Designing an antibody against the HTH OST-type domain of Tudor domain-containing protein 7A

Our target is the HTH OST-type domain of zebrafish Tudor domain-containing protein 7A. The site spans loops, strands and helices, mixing aromatic side chains with polar and charged ones.

Here is the target sequence: DVELVQGRIKQLLQKYSSGVWLSKIPQLYKSMFQEELHIIQEVEKWTHICTVEKPGSNNIVDRLVY

The binder is an antibody Fv, and it starts as: VH: QVQLVESGGGVVRPGRSLRLSCAASGFTFSDYEMNWVRQAPGKGLEWVAYILGNVNFKYYRDSVKGRFTISRDDSKNTLYLQMNSLRTEDTAVYYCARSNLKGGPSGQVYKYMDVWGLGTTVTVSS VL: DIVMTQSPLSLSVTPGEPASISCRSSQSLLLDDVNDYLDWYLQKPGHSPQLLIYLVSNLASGVPDRFSGSGSGTEYTLKISRVEAEDVGVYYCMQNLIRPKTFGQGTKLEIK

Numbering runs sequentially along each chain. I label antibody residues heavy or light, and all others belong to the target. Every structure and binding outcome here is a computational estimate, and none has been measured. Each step makes substitutions in the parent, the best design so far.

We begin with heavy leucine 52 to asparagine, heavy proline 105 to isoleucine and light isoleucine 98 to asparagine. The old residues respectively rest on Tyr66, rest on Ile60 and graze Ser17. This sequence is predicted to bind more tightly and becomes the parent. The new residues make faint contact at most, and heavy Lys111 loses its salt bridge to Glu53, so the contacts don't explain the gain.

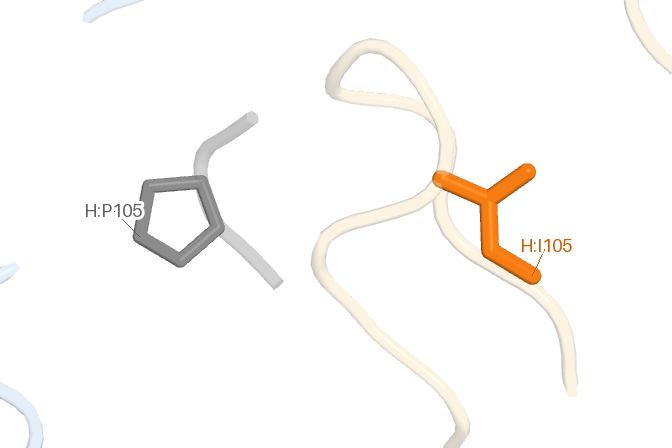
Heavy proline 105 to isoleucine, with the old side chain in gray overlaid on the new pose, the new one in orange, and no target residue, otherwise blue, near enough to draw. The close-ups each come from a single predicted structure, whose polar contacts are dashed; the discussion ignores those that don't recur across predictions.

Next come heavy tyrosine 50 to asparagine, heavy glycine 107 to tyrosine and light leucine 97 to glutamine. The old tyrosine grazes Ser17, the glycine brushes Trp21 and Lys24, and the leucine's backbone hydrogen-bonds to Ser17. The modelled complex appears about as stable as the parent, which we keep. Heavy Tyr107 reaches Tyr16, Lys24 and Leu28, but the antibody moves and loses hydrogen bonds to Ser17, Ser18 and Tyr66, perhaps cancelling the benefit.

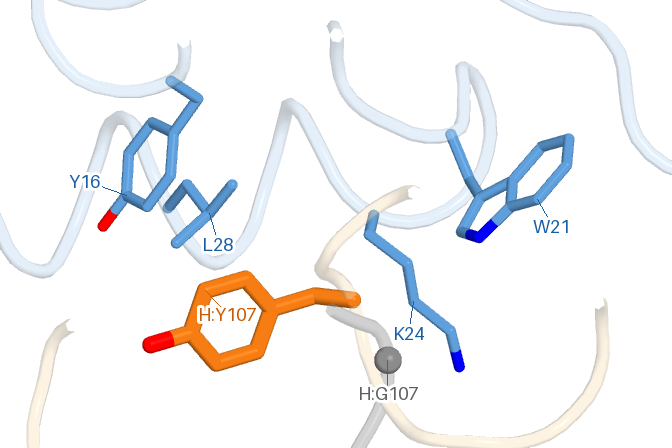
Heavy glycine 107 to tyrosine, with target Tyr16, Trp21, Lys24 and Leu28.

Now take heavy asparagine 52 to arginine, heavy lysine 111 to tyrosine and light asparagine 96 to glycine. In that order, the originals graze Glu53 and Tyr66, hydrogen-bond to Tyr66, and make a backbone hydrogen bond to Ser18. Versus the parent, this set is predicted to bind worse. Heavy Arg52 finds Tyr66 and the Ser18 backbone, but both original bonds go, as does the salt bridge from light Asp32 to Lys15. Those losses may dominate.

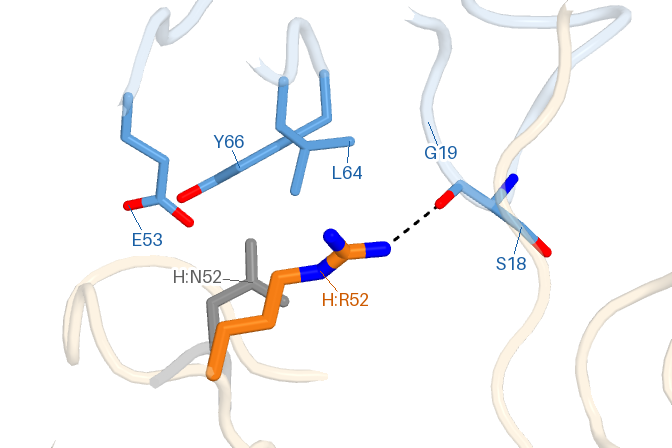
Heavy asparagine 52 to arginine, with target Ser18, Glu53 and Tyr66.

Consider heavy asparagine 54 to glutamine, light leucine 31 to valine and light arginine 99 to histidine. The asparagine contacts Glu53 and Lys54, the leucine Tyr16, and the arginine Ser17. Predicted binding stays roughly put, and so does the parent. Although the antibody repositions, each replacement keeps its predecessor's partners, which may be why.

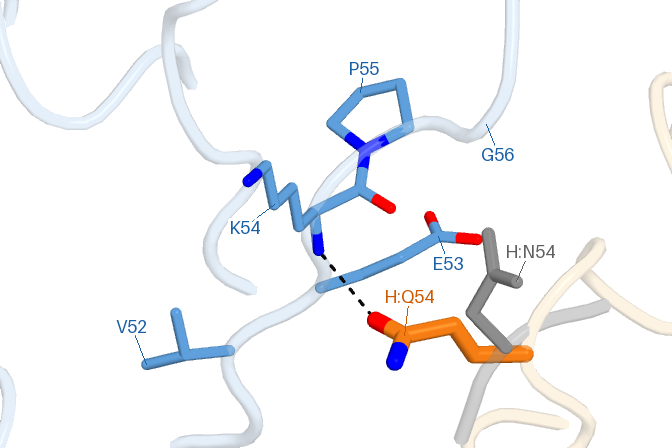
Heavy asparagine 54 to glutamine, with target Glu53 and Lys54.

Then we have heavy valine 55 to tyrosine, light aspartate 32 to glutamate and light arginine 99 to leucine. The valine lies against Thr51 and Glu53, the aspartate bonds with Lys15 and Tyr16, and the arginine meets Ser17. This sequence is expected to bind more loosely. Heavy Tyr55 finds no lasting partner, and light Glu32 trades both old partners for Ser31. Light Leu99 contacts Ser17 and Ser18, apparently too little to compensate.

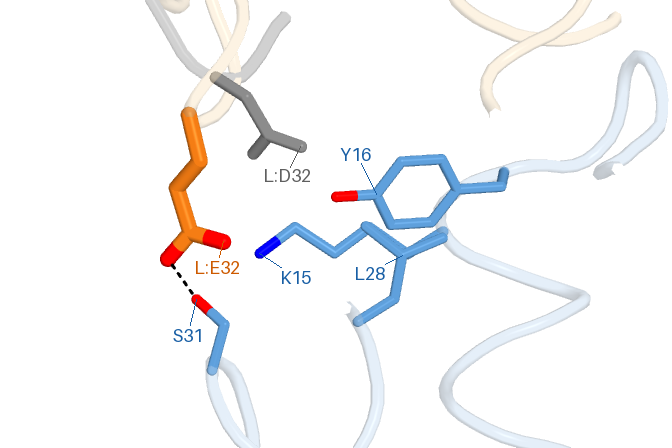
Light aspartate 32 to glutamate, with target Lys15, Tyr16 and Ser31.

This step combines heavy asparagine 54 to leucine, heavy phenylalanine 57 to valine and heavy glycine 107 to alanine. The asparagine contacts Glu53 and Lys54, the ring covers Thr51 and Tyr66, and the glycine skims Trp21 and Lys24. The computed complex appears less stable than the parent. The antibody cannot be placed reliably, so we have no contacts to explain it.

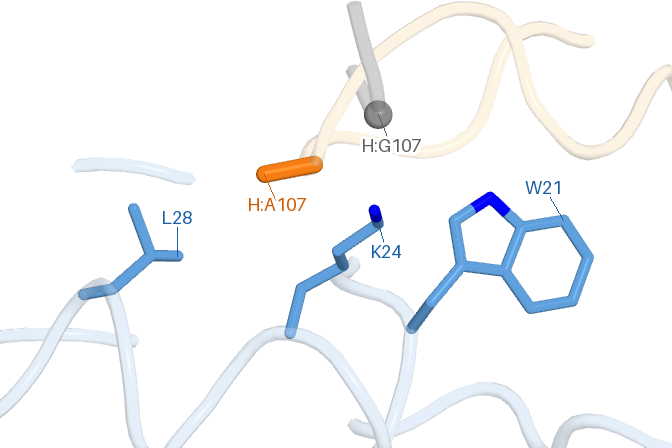
Heavy glycine 107 to alanine, with target Trp21, Lys24 and Leu28.

Here is a single substitution, light asparagine 96 to methionine, where the backbone hydrogen-bonds to Ser18. Versus the parent, it is predicted to bind worse. That bond survives, but heavy Phe57 leaves Thr51 and Tyr66, suggesting an indirect cost.

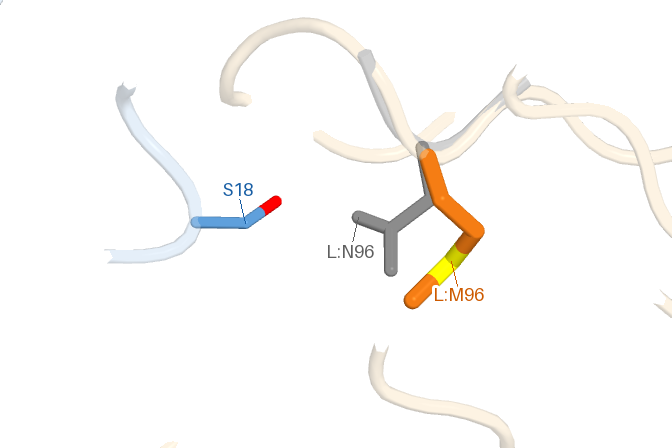
Light asparagine 96 to methionine, with target Ser18.

We turn to heavy valine 55 to proline, heavy isoleucine 105 to glutamate and heavy valine 109 to alanine. The first valine touches Thr51 and Glu53, the isoleucine has no regular partner, and the second valine lies against Gly19, Val20, Trp21 and Leu64. Predicted binding goes up, and we carry all three forward. Heavy Ala109 keeps Trp21 and Leu64 and adds a backbone-to-backbone hydrogen bond with Gly19, while heavy Pro55 and heavy Glu105 make little contact. A smaller side chain may let the backbones approach, though this step cannot single it out.

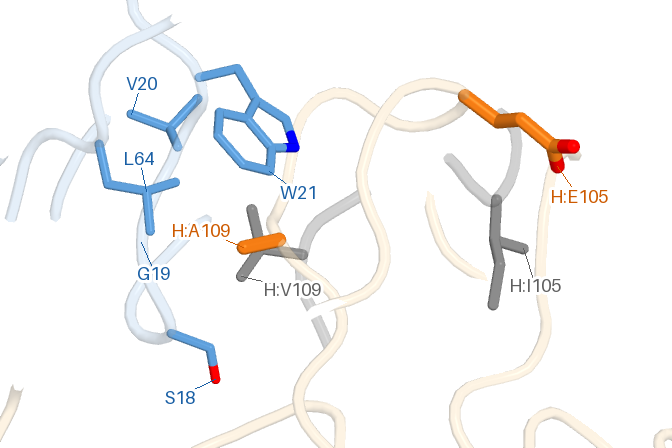
Heavy valine 109 to alanine and heavy isoleucine 105 to glutamate, with target Gly19, Trp21 and Leu64.

Next are heavy glycine 53 to arginine, heavy phenylalanine 57 to tyrosine and heavy glycine 103 to arginine. The glycines graze Glu53 and Trp21 respectively, and the ring rests on Tyr66. This sequence is predicted to bind about as tightly, so the parent stays. Heavy Arg53 forms a salt bridge with Glu53, and heavy Arg103 with Asp62. However, heavy Asn52 loses Glu53 and heavy Leu101 loses Pro55, so the trade may be even.

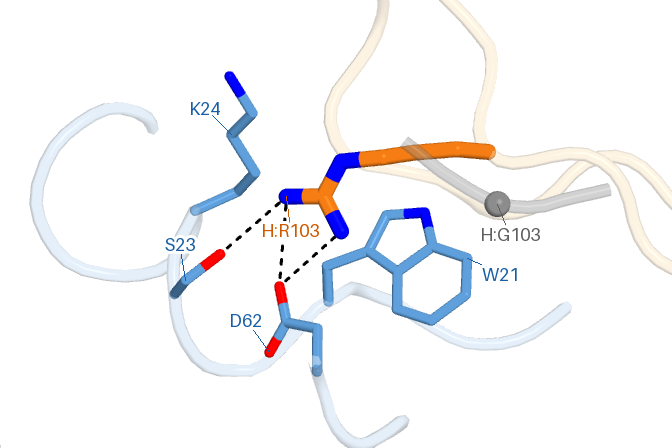
Heavy glycine 103 to arginine, with target Trp21, Ser23, Lys24 and Asp62.

Now combine heavy asparagine 52 to arginine, heavy glycine 103 to arginine and light tyrosine 37 to tryptophan. The asparagine hydrogen-bonds to Glu53, the glycine brushes Trp21, and the tyrosine has no consistent contact. The modelled complex appears far less stable than the parent. The arginines find partners, including Tyr66 and Asp62, and light Trp37 meets Ser18, but the antibody sits differently. The bulkier ring may be displacing it.

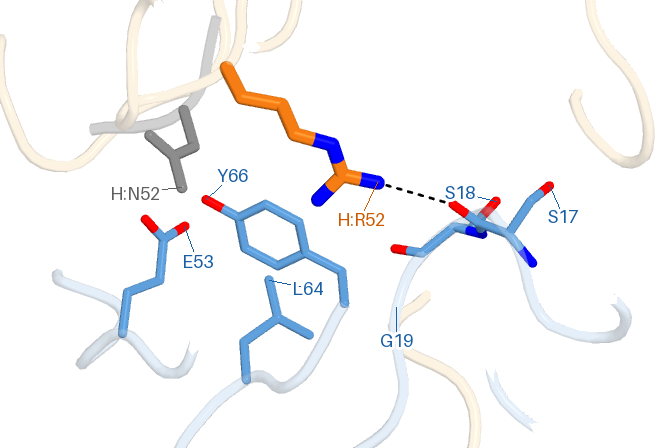
Heavy asparagine 52 to arginine, with target Ser17, Ser18, Glu53 and Tyr66.

Take heavy asparagine 52 to arginine and heavy glycine 103 to arginine again, now with heavy lysine 111 to tyrosine. That lysine hydrogen-bonds to Tyr66 and the Ser18 backbone. Versus the parent, this set is predicted to bind better, and we adopt it. Heavy Arg52 takes over both of the lysine's partners, while heavy Tyr111 only skims Ser18 and Leu64. Heavy Arg103 lies along Trp21 and Ile60, hydrogen-bonds to Ser23 and pairs with Asp62, despite the positive Lys24 nearby. Arginine's long stem and charged tip plausibly suit this mixed patch. Each substitution has already appeared in a set that lost, so context seems to matter.

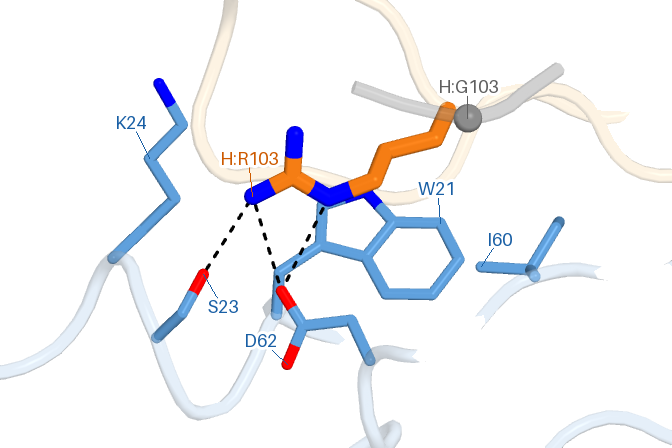
Heavy glycine 103 to arginine, with target Trp21, Ser23, Ile60 and Asp62.

Then come heavy phenylalanine 57 to leucine, heavy leucine 101 to isoleucine and light aspartate 32 to isoleucine. The ring covers Thr51 and Tyr66, the old leucine touches Trp21, Pro55 and Ile60, and the aspartate hydrogen-bonds to Tyr16. Predicted binding goes down sharply. Heavy Leu57 loses contact, heavy Ile101 trades Pro55 and Ile60 for Asn58, and light Ile32 touches Tyr16 without the bond. Any of these losses could contribute.

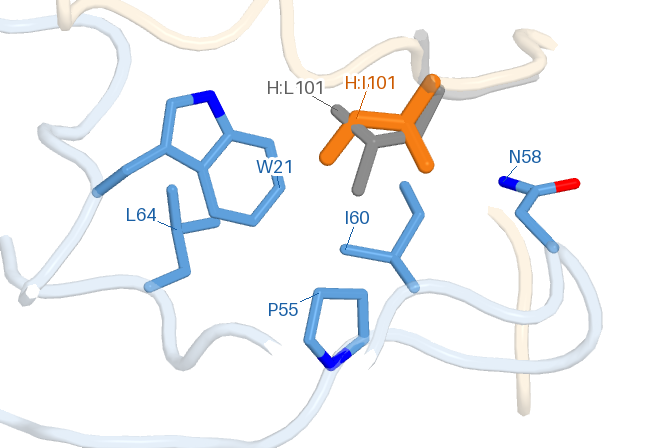
Heavy leucine 101 to isoleucine, with target Trp21, Pro55, Asn58 and Ile60.

Consider heavy phenylalanine 57 to tyrosine, heavy asparagine 100 to glycine and light arginine 99 to glutamate. The ring sits on Thr51 and Tyr66, the asparagine grazes Asn58, and the arginine hydrogen-bonds to the Ser17 backbone. This sequence is expected to bind more loosely. Heavy Tyr57 bonds to Thr51, heavy Gly100 has no lasting contact, and light Glu99 switches to Ser18. The charge reversal or a floppier heavy loop may be responsible.

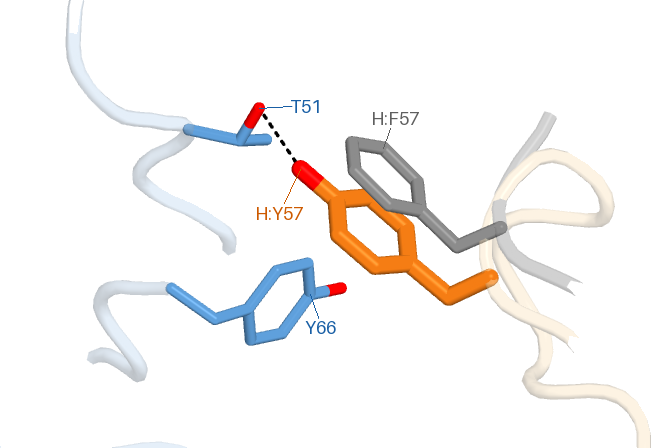
Heavy phenylalanine 57 to tyrosine, with target Thr51 and Tyr66.

We move to heavy arginine 103 to proline, heavy serine 106 to glutamate and heavy tyrosine 111 to phenylalanine. The arginine engages Trp21, Ser23, Ile60 and Asp62, the serine brushes Trp21 and Lys24, and the tyrosine skims Ser18 and Leu64. The modelled complex appears far less stable than the parent. Heavy Pro103 keeps only Ile60, while the other two replacements make the same faint contacts as before. Losing the arginine's network is the likeliest cause.

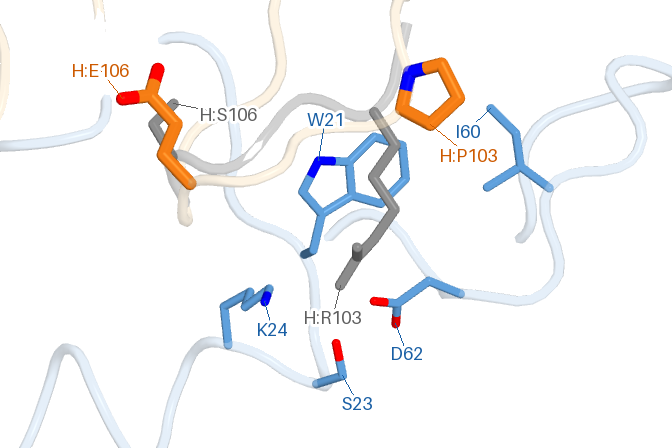
Heavy arginine 103 to proline and heavy serine 106 to glutamate, with target Trp21, Ser23, Lys24, Ile60 and Asp62.

What about heavy phenylalanine 57 to tyrosine alone, where the ring rests on Thr51 and Tyr66? Versus the parent, it is predicted to bind about equally well, so the parent stays. The ring retains both partners and adds a hydrogen bond to Thr51, perhaps merely replacing one to water. This points to heavy Gly100 or light Glu99 for the loss when they accompanied it.

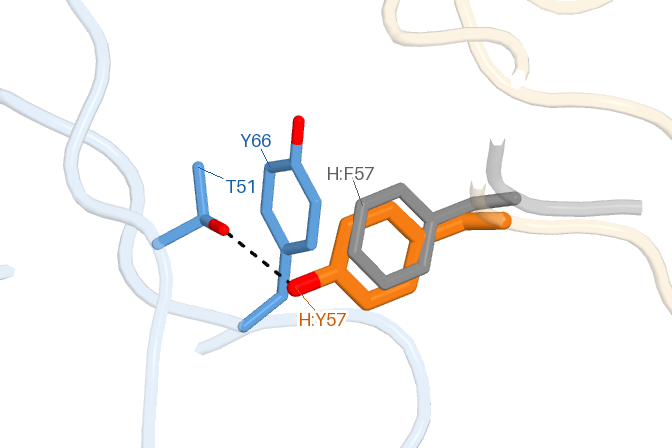
Heavy phenylalanine 57 to tyrosine, with target Thr51 and Tyr66.

Now try heavy lysine 102 to leucine, where the lysine just grazes Trp21. Predicted binding goes up slightly, and this becomes the parent. The leucine touches Trp21 just as faintly, so the contacts offer no explanation.

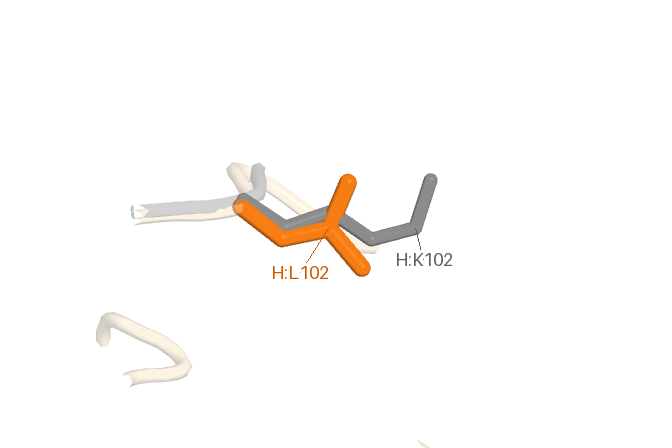
Heavy lysine 102 to leucine, with no target residue near enough to draw.

Next come heavy arginine 103 to proline, heavy glutamate 105 to proline and light asparagine 98 to lysine. The arginine holds Trp21, Ser23, Ile60 and Asp62, the glutamate's backbone hydrogen-bonds to Lys24, and the asparagine has no regular partner. This sequence is expected to bind far more loosely. Heavy Pro105 retains the Lys24 bond and light Lys98 stays unengaged, but heavy Pro103 again keeps only Ile60. Two large losses with different companions suggest that proline is a poor replacement for this arginine.

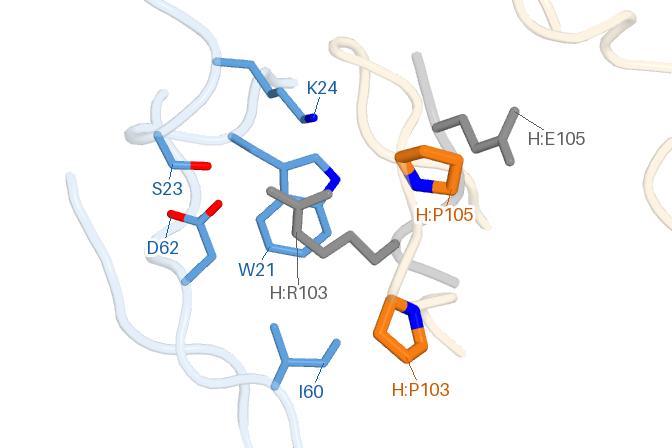
Heavy arginine 103 to proline and heavy glutamate 105 to proline, with target Trp21, Ser23, Lys24, Ile60 and Asp62.

Take heavy glycine 107 to tryptophan, light leucine 31 to valine and light leucine 97 to glutamate. The glycine bonds backbone to backbone with Trp21, the first leucine rests on Tyr16, and the second brushes Ser18. The computed complex appears far less stable than the parent. Heavy Trp107 keeps its bond and reaches Tyr16, Lys24, Gln27 and Leu28, but light Val31 only grazes Tyr16, light Glu97 has no lasting contact, and heavy Arg52 leaves Tyr66. The large ring may disturb its neighbours, or the new charge may be costly.

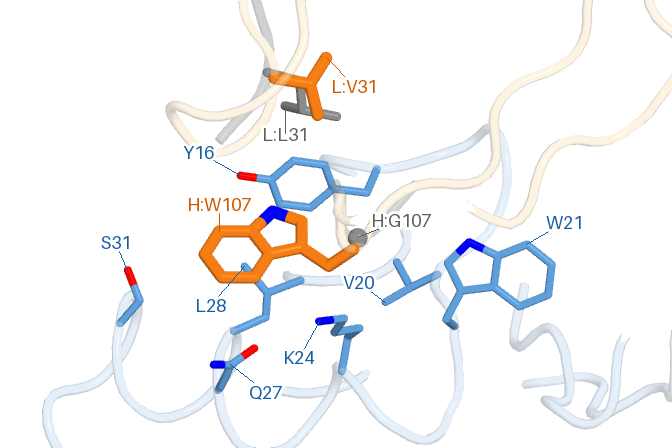
Heavy glycine 107 to tryptophan and light leucine 31 to valine, with target Tyr16, Trp21, Lys24, Gln27 and Leu28.

The best design overall is therefore the one that gained heavy Leu102. It also carries heavy Arg52, Pro55, Arg103, Glu105, Ala109 and Tyr111, along with light Asn98. It is predicted to bind far better than the starting antibody, with a confidently modelled interface.

Here is its sequence: VH: QVQLVESGGGVVRPGRSLRLSCAASGFTFSDYEMNWVRQAPGKGLEWVAYIRGNPNFKYYRDSVKGRFTISRDDSKNTLYLQMNSLRTEDTAVYYCARSNLLRGESGQAYYYMDVWGLGTTVTVSS VL: DIVMTQSPLSLSVTPGEPASISCRSSQSLLLDDVNDYLDWYLQKPGHSPQLLIYLVSNLASGVPDRFSGSGSGTEYTLKISRVEAEDVGVYYCMQNLNRPKTFGQGTKLEIK

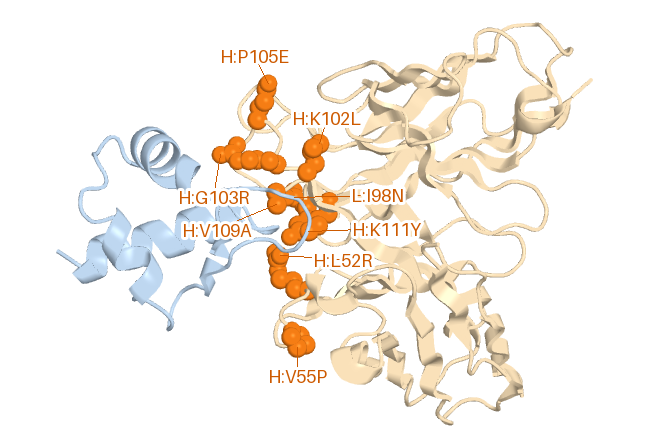
The whole final complex, with the target in pale blue, the antibody in pale orange and the side chains that differ from the start as orange spheres.

So what does this target want? The predictions favor a third heavy loop fitted around Trp21. That means leucine at heavy 101 against Trp21, Pro55 and Ile60, arginine at heavy 103 reaching Ser23 and Asp62, and small residues at heavy 107 and 109, whose backbones pair with the target's. They favor arginine at heavy 52, in the company of heavy Arg103 and Tyr111, and an aromatic ring at heavy 57, both meeting Tyr66. Light Leu31 and Asp32 hold Tyr16, while light Arg99 and heavy Gln108 offer hydrogen bonds to the Ser17 backbone.

The predictions disfavor proline at heavy 103 and methionine at light 96. With less certainty, because these come only in combinations, they also disfavor tryptophan at light 37 or heavy 107, losing the ring at heavy 57, and replacing light Asp32. A new contact appears worth little if it costs established ones.